Interviewer: The target is the ribonuclease VapC from Actinomycetota: MLLADVNLFIYAHRPESPRFDEHKTWLTDALSGDEPFGISEQILSGFLRIVTNHRVFRDPTPPDVALDFCQTVLTAPSAVRIRPGREHWRIFENLCRELGARGNVIPDAFLAAMAIEVGATFITTDAGFARFPGLRWRRPFDTNPGRR

The starting minibinder is: LTKEEKRARLERKADALIREVRNGEVRGLFDAINMFLDSLEPDDDDEDVRELMPALVKAVAEAFEKDEREDKERRRRGLPPRR

Computed backbone of the complex, before any changes:
Amino acid sequence: MLLADVNLFIYAHRPESPRFDEHKTWLTDALSGDEPFGISEQILSGFLRIVTNHRVFRDPTPPDVALDFCQTVLTAPSAVRIRPGREHWRIFENLCRELGARGNVIPDAFLAAMAIEVGATFITTDAGFARFPGLRWRRPFDTNPGRR
Amino acid sequence: LTKEEKRARLERKADALIREVRNGEVRGLFDAINMFLDSLEPDDDDEDVRELMPALVKAVAEAFEKDEREDKERRRRGLPPRR
Repeated sequence: MLLADVNLFIYAHRPESPRFDEHKTWLTDALSGDEPFGISEQILSGFLRIVTNHRVFRDPTPPDVALDFCQTVLTAPSAVRIRPGREHWRIFENLCRELGARGNVIPDAFLAAMAIEVGATFITTDAGFARFPGLRWRRPFDTNPGRR
Repeated sequence: LTKEEKRARLERKADALIREVRNGEVRGLFDAINMFLDSLEPDDDDEDVRELMPALVKAVAEAFEKDEREDKERRRRGLPPRR
């Protein structure tokens, strides 16, 4: 199972993003691939906040268009909705205590705990996720499974 | 505050955040944009925010490209990729 960082949805959606064509191709392929693609509504909410924001973009994505993008992701062949389960808070608390997590690390630990609980590989361009013990993670363009 | 003082205040916030991006303390577009938006004062001008946003986005893109160049150079030298 894959779980993608919010940045990957932004990079695949906004043409001005770094390596837009490659991220768009990666996301399209992953959503129709053989491996289950974990979808968090919390992550999609974060995506919506950014891409519709007139303070961020001169030409923000219209809300209906951004919601249609989310619906396409949620209904994709490989999509599996995930949410924090019974063990999520315990995993999250352990990560935070082990790292002495503060401030901006807290939301990352929350996402890491979600990926750990469901056994997902967390897909991100942020190597800072290497700090979380028990998290499997890779960049979107690394296709060597089991190296994480 | 005057218009000039509000702009200068906003520029200091943007410059500080760009430095954090370049130093690797802030590692993604979502994080950088959210931190900037969350730092805004109610009286910050929307057009000033939009004018400064491209510099922040560019800093993130440059940090991404730098990480890719370093990974390619490591492969040329036979080193493992960074994680």

Designer: Every structure and binding outcome discussed here is a computational prediction, not a measurement.

Interviewer: In the first trial, how does the binder swap D46Y affect recognition of the target?

Designer: Predicted recognition looks essentially the same, so the starting design remains our template, the best so far. D46, in helix 3, forms a salt bridge with target R55. Tyrosine gives that up but still lies against the arginine, which may compensate.

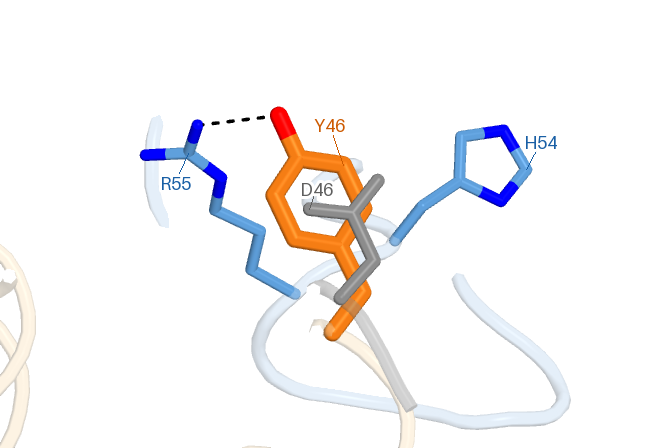
D46Y near target H54 and R55, with the old side chain gray, the new one orange and target residues blue. Here and below, any dashes link polar atoms that lie close in one sampled model; the text goes by what most predictions agree on, which may be fewer bonds.

Interviewer: Is the interaction likely to be reinforced by F64L?

Designer: No, it is predicted to be undermined. In helix 3, F64 rests against target P18, R19, H23 and T125. With leucine, the binder cannot be placed reliably, so a poorer fit of the smaller side chain is only a guess.

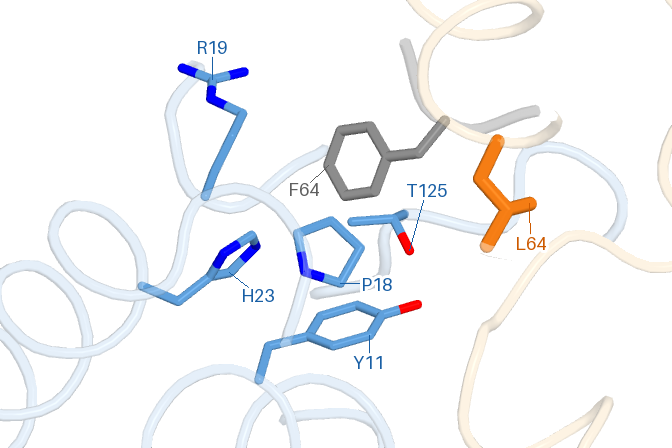
F64L laid onto the earlier design's pose, with target Y11, P18, R19, H23 and T125.

Interviewer: Is binding gained or reduced with L29G?

Designer: Reduced, in the prediction. L29, in helix 2, touches target Y11 and makes a backbone hydrogen bond to target N7. The variant has no dependable bound arrangement. Glycine removes the hydrophobic side chain and may also loosen the helix.

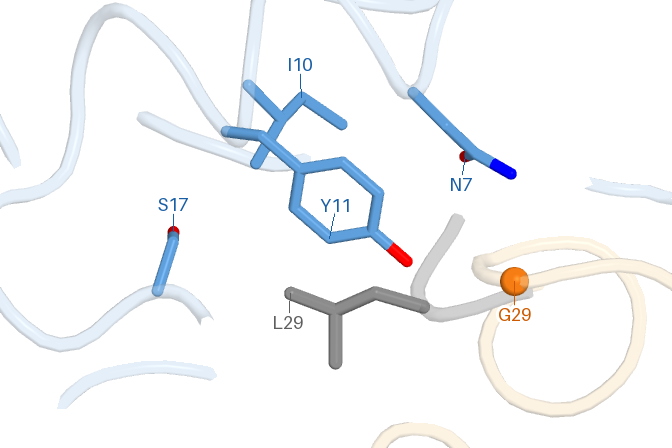
L29G with target N7, I10, Y11 and S17.

Interviewer: E20R: good idea or bad idea for binding?

Designer: Bad idea; predicted binding drops. E20 sits in helix 1 without any lasting target contact, and the variant's placement is uncertain, so the contacts don't explain this result.

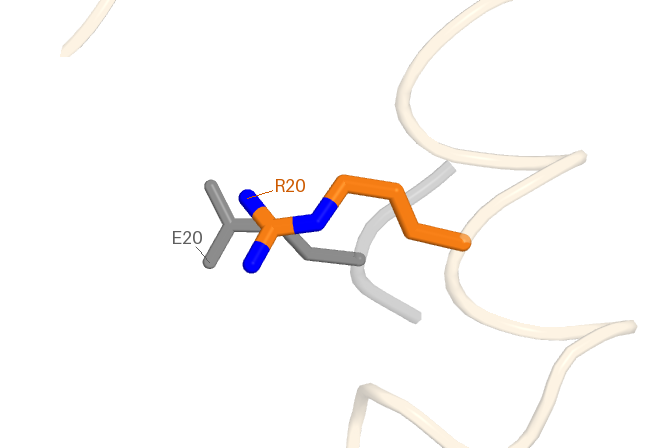
E20R, with no target residue close enough to draw.

Interviewer: Weaker or stronger: the binder with R50M?

Designer: Neither, as modelled. R50, in helix 3, hydrogen-bonds to the backbone of target H54 and leans on H54 and R55. Methionine loses the bond but lies along target R55 and R58, perhaps an even trade.

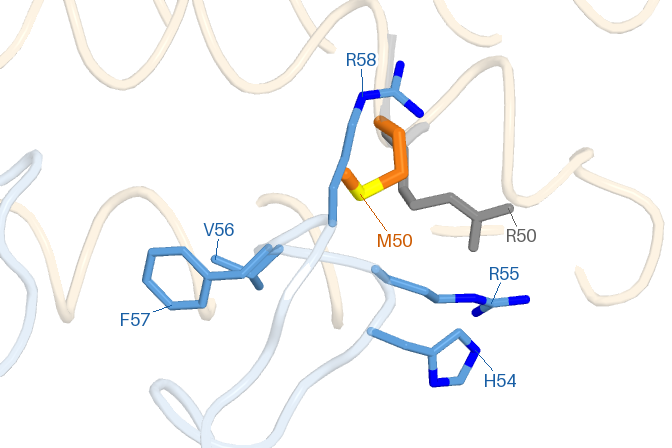
R50M with target H54 through R58.

Interviewer: Help me understand what A61L does to recognition.

Designer: Computed recognition hardly changes. A61, in helix 3, only grazes target P18. Leucine makes fuller contact, but binder F64 loses touch with target H23, possibly offsetting that.

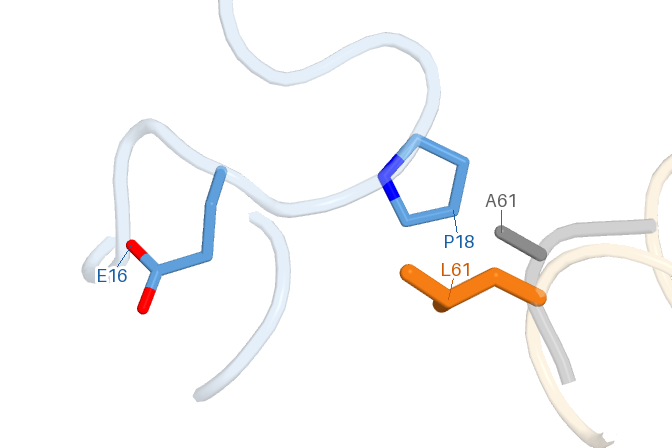
A61L with target E16 and P18.

Interviewer: Is R27H likely to reinforce the interaction?

Designer: No, the prediction leaves it much as it is. R27, in a binder loop, contacts target G128 and forms a salt bridge with target D126. Histidine keeps only packing against D126, suggesting the bridge is dispensable.

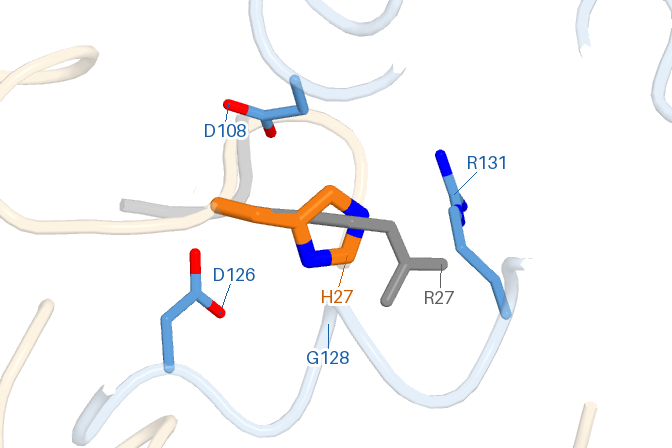
R27H, the old binder laid onto the new pose, with target D108, D126, G128 and R131.

Interviewer: Does the binder gain or lose binding with F64E?

Designer: It gains, by a large predicted margin, and this becomes the template. Glutamate gives up the ring's contacts with target P18, R19 and H23, stays against T125, and hydrogen-bonds to target Y11 and T125. Binder D67 and E68 also pick up contacts with target A127 and R139, respectively. Since leucine fares worse, I infer that this site rewards a hydrogen-bond acceptor for its hydroxyl groups more than hydrophobic bulk.

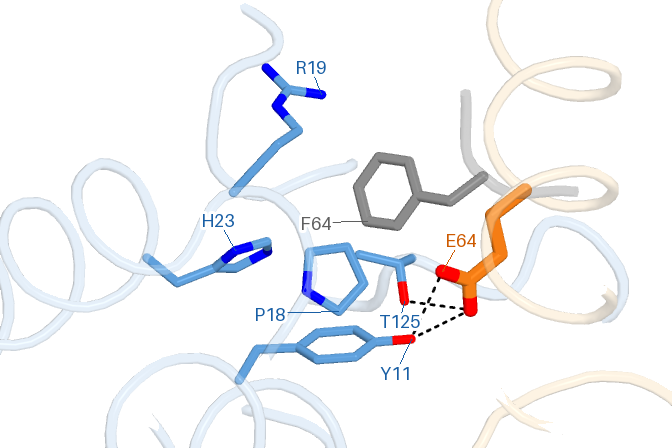
F64E with target Y11, P18, R19, H23 and T125.

Interviewer: G28R together with F30G: good idea or bad?

Designer: Bad idea; modelled binding falls. G28 scarcely reaches the target, whereas arginine forms salt bridges with target D5 and D108. In helix 2, F30G keeps the backbone hydrogen bond to target N7 but loses packing against target V6, G46 and I50. The new bridges evidently aren't enough, though neither swap can be blamed alone.

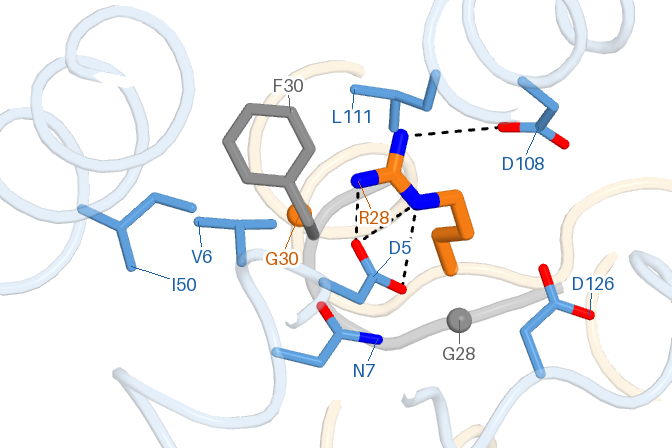
G28R and F30G with target D5, V6, N7, I50, D108 and D126.

Interviewer: Weaker or stronger with R82L?

Designer: Neither, by prediction. R82, in the binder's tail, just brushes target A127 and A130, and leucine makes no consistent contact. There seems little to lose.

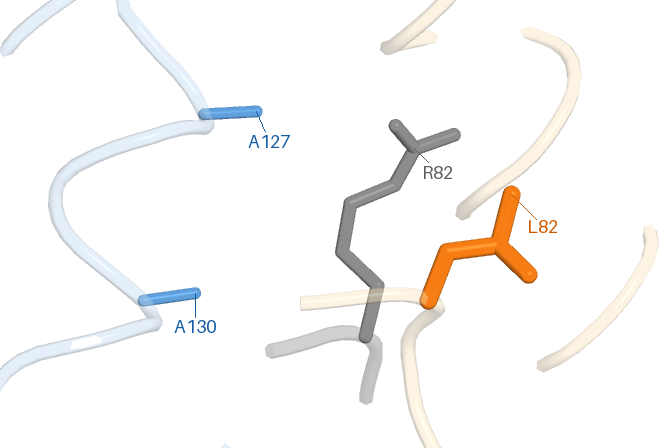
R82L with target A127 and A130.

Interviewer: I wonder how well the binder recognises the target with D31R.

Designer: Predicted recognition improves, and the swap joins the template. D31, in helix 2, puts a negative charge near target D108. Arginine replaces that likely repulsion with a salt bridge, and also rests on target N104 and hydrogen-bonds to its backbone.

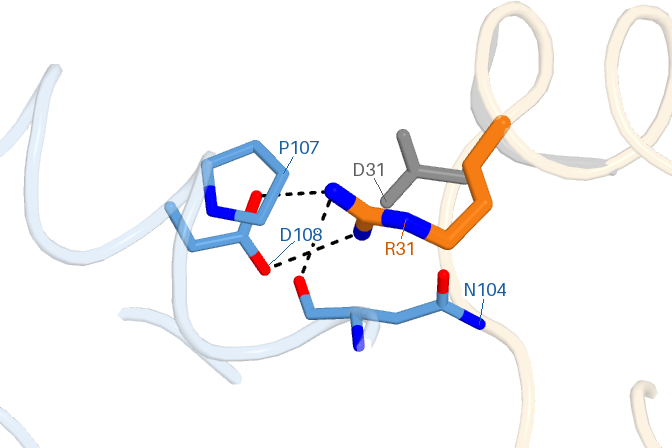
D31R with target N104, P107 and D108.

Interviewer: Are R31E and D67E together likely to reinforce the interaction?

Designer: No, they are expected to undermine it. E31 still hydrogen-bonds to target N104 but loses the bridge to target D108. In helix 3, E67 keeps the contact with target A127 and adds a bond to its backbone, yet approaches the negative target D126. Acid near acid is a plausible cause, but the swaps aren't separated.

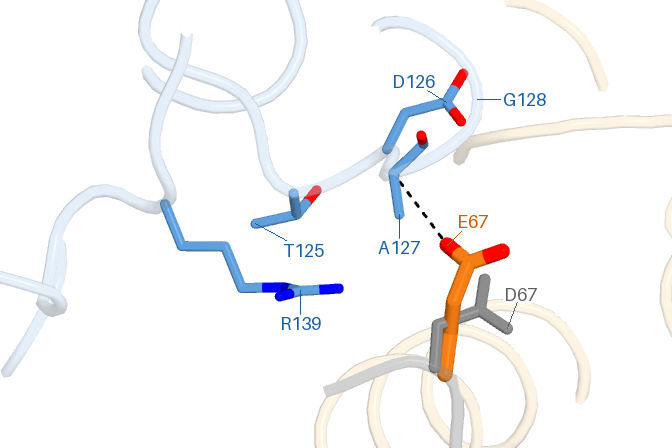
D67E with target T125, D126, A127, G128 and R139.

Interviewer: Is binding gained or reduced with D71Y?

Designer: Reduced, as computed. D71, in helix 3, forms a salt bridge with target R139. Tyrosine spreads over target W137, R139 and D142 and hydrogen-bonds to D142, but the charge pair disappears, as does packing by binder E64 and D67. Those losses apparently outweigh the added surface.

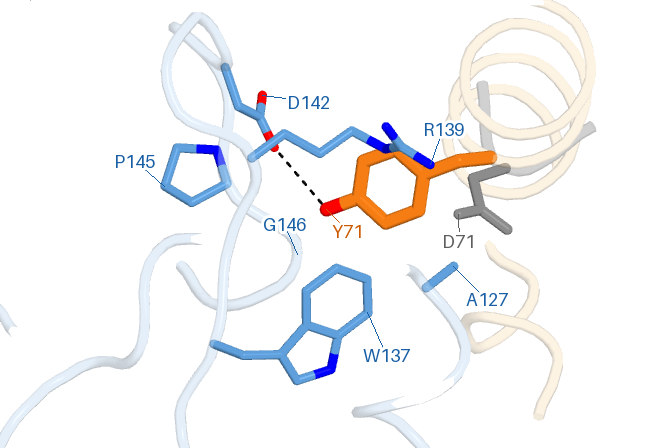
D71Y with target A127, W137, R139 and D142.

Interviewer: N34T plus V57K: good idea or bad idea?

Designer: Good idea; predicted affinity rises, and both enter the template. In helix 2, N34 hydrogen-bonds to target R49, while threonine nestles against it instead. In helix 3, V57 only skims target P18, while the longer lysine donates a hydrogen bond to the backbone of target V56. Either swap, or both, could be responsible.

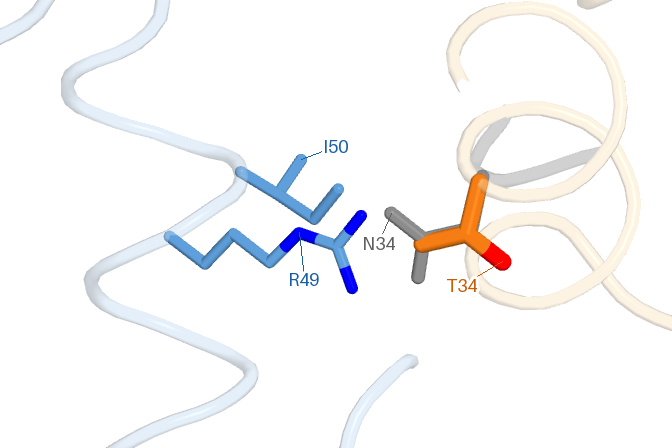
N34T with target R49 and I50.

Interviewer: Is the binder weaker or stronger with L79I?

Designer: Neither, in the prediction. Position 79 lies in the tail loop, where neither leucine nor isoleucine stays in touch with the target.

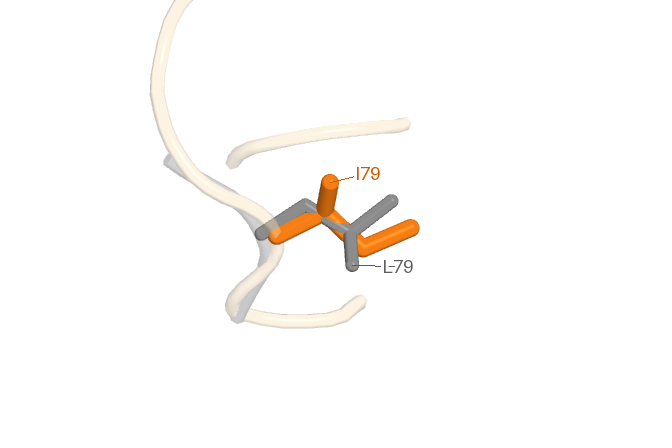
L79I, with no target residue near enough to show.

Interviewer: What is the effect of D67I on recognition?

Designer: Modelled recognition suffers. D67 sits against target A127, whereas isoleucine only grazes A127 and R139. Binder E64, D71 and R82 lose packing too, so the branched, nonpolar side chain may unsettle this stretch of the interface.

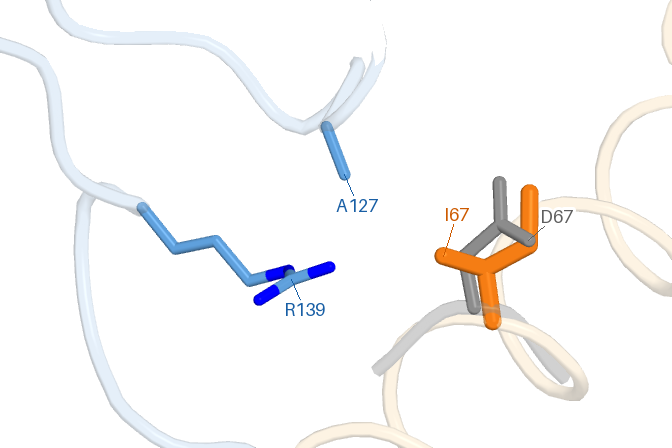
D67I with target A127 and R139.

Interviewer: Is the interaction likely to be reinforced by F30S?

Designer: No, it is predicted to stay about the same. Serine loses the ring's contacts with target V6, G46 and I50 but keeps the backbone hydrogen bond to target N7. The ring therefore seems dispensable here. The earlier drop with G28R and F30G may reflect the arginine or glycine's flexibility, although that template differs.

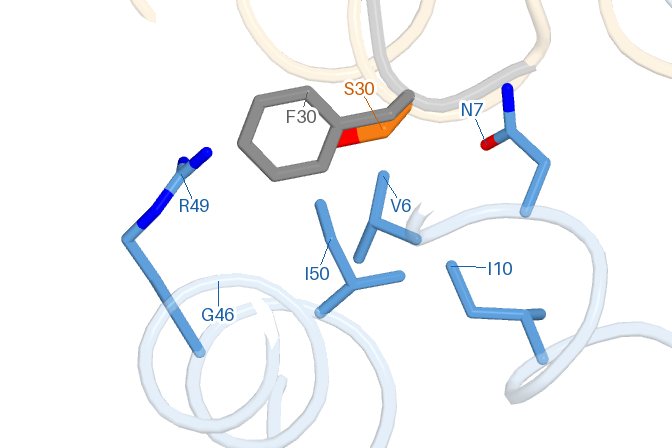
F30S with target V6, N7, I10, G46, R49 and I50.

Interviewer: Which design ranks best overall?

Designer: The one carrying D31R, N34T, V57K and F64E, with a confidently modelled interface and far better predicted binding than the start: LTKEEKRARLERKADALIREVRNGEVRGLFRAITMFLDSLEPDDDDEDVRELMPALKKAVAEAEEKDEREDKERRRRGLPPRR

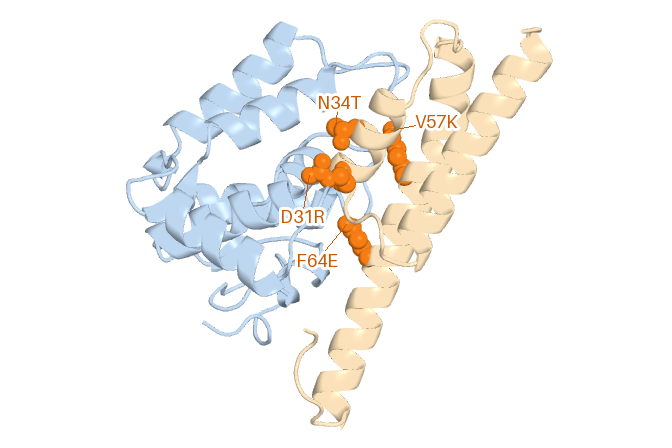
The final complex, target pale blue and binder pale orange, with side chains that differ from the start as orange spheres.

Interviewer: What does this target want from a binder?

Designer: Above all, the predictions favor glutamate at binder position 64, accepting hydrogen bonds from target Y11 and T125. They favor arginine over aspartate at 31, near target D108. In the final model, R31 lies against target N104 and P107 without the salt bridge, so removing repulsion may matter more than pairing charges. They also favor threonine at 34 together with lysine at 57, and keeping leucine at 29 against target Y11 and aspartates at 67 and 71 against target A127 and R139.

Binder I33, L37 and M53 cover the hydrophobic target V56, and binder D38 pairs with target R49, though no trial tests them. Positions 27, 46, 50, 61, 79 and 82 tolerate the swaps tried, and 30 tolerates serine.

The predictions disfavor glycine at 29, leucine at 64, isoleucine at 67, tyrosine at 71 and, for unclear reasons, arginine at 20, along with the pairs G28R with F30G and R31E with D67E. Overall, they reward matching the target's charges and hydrogen-bonding groups more than simply adding contact.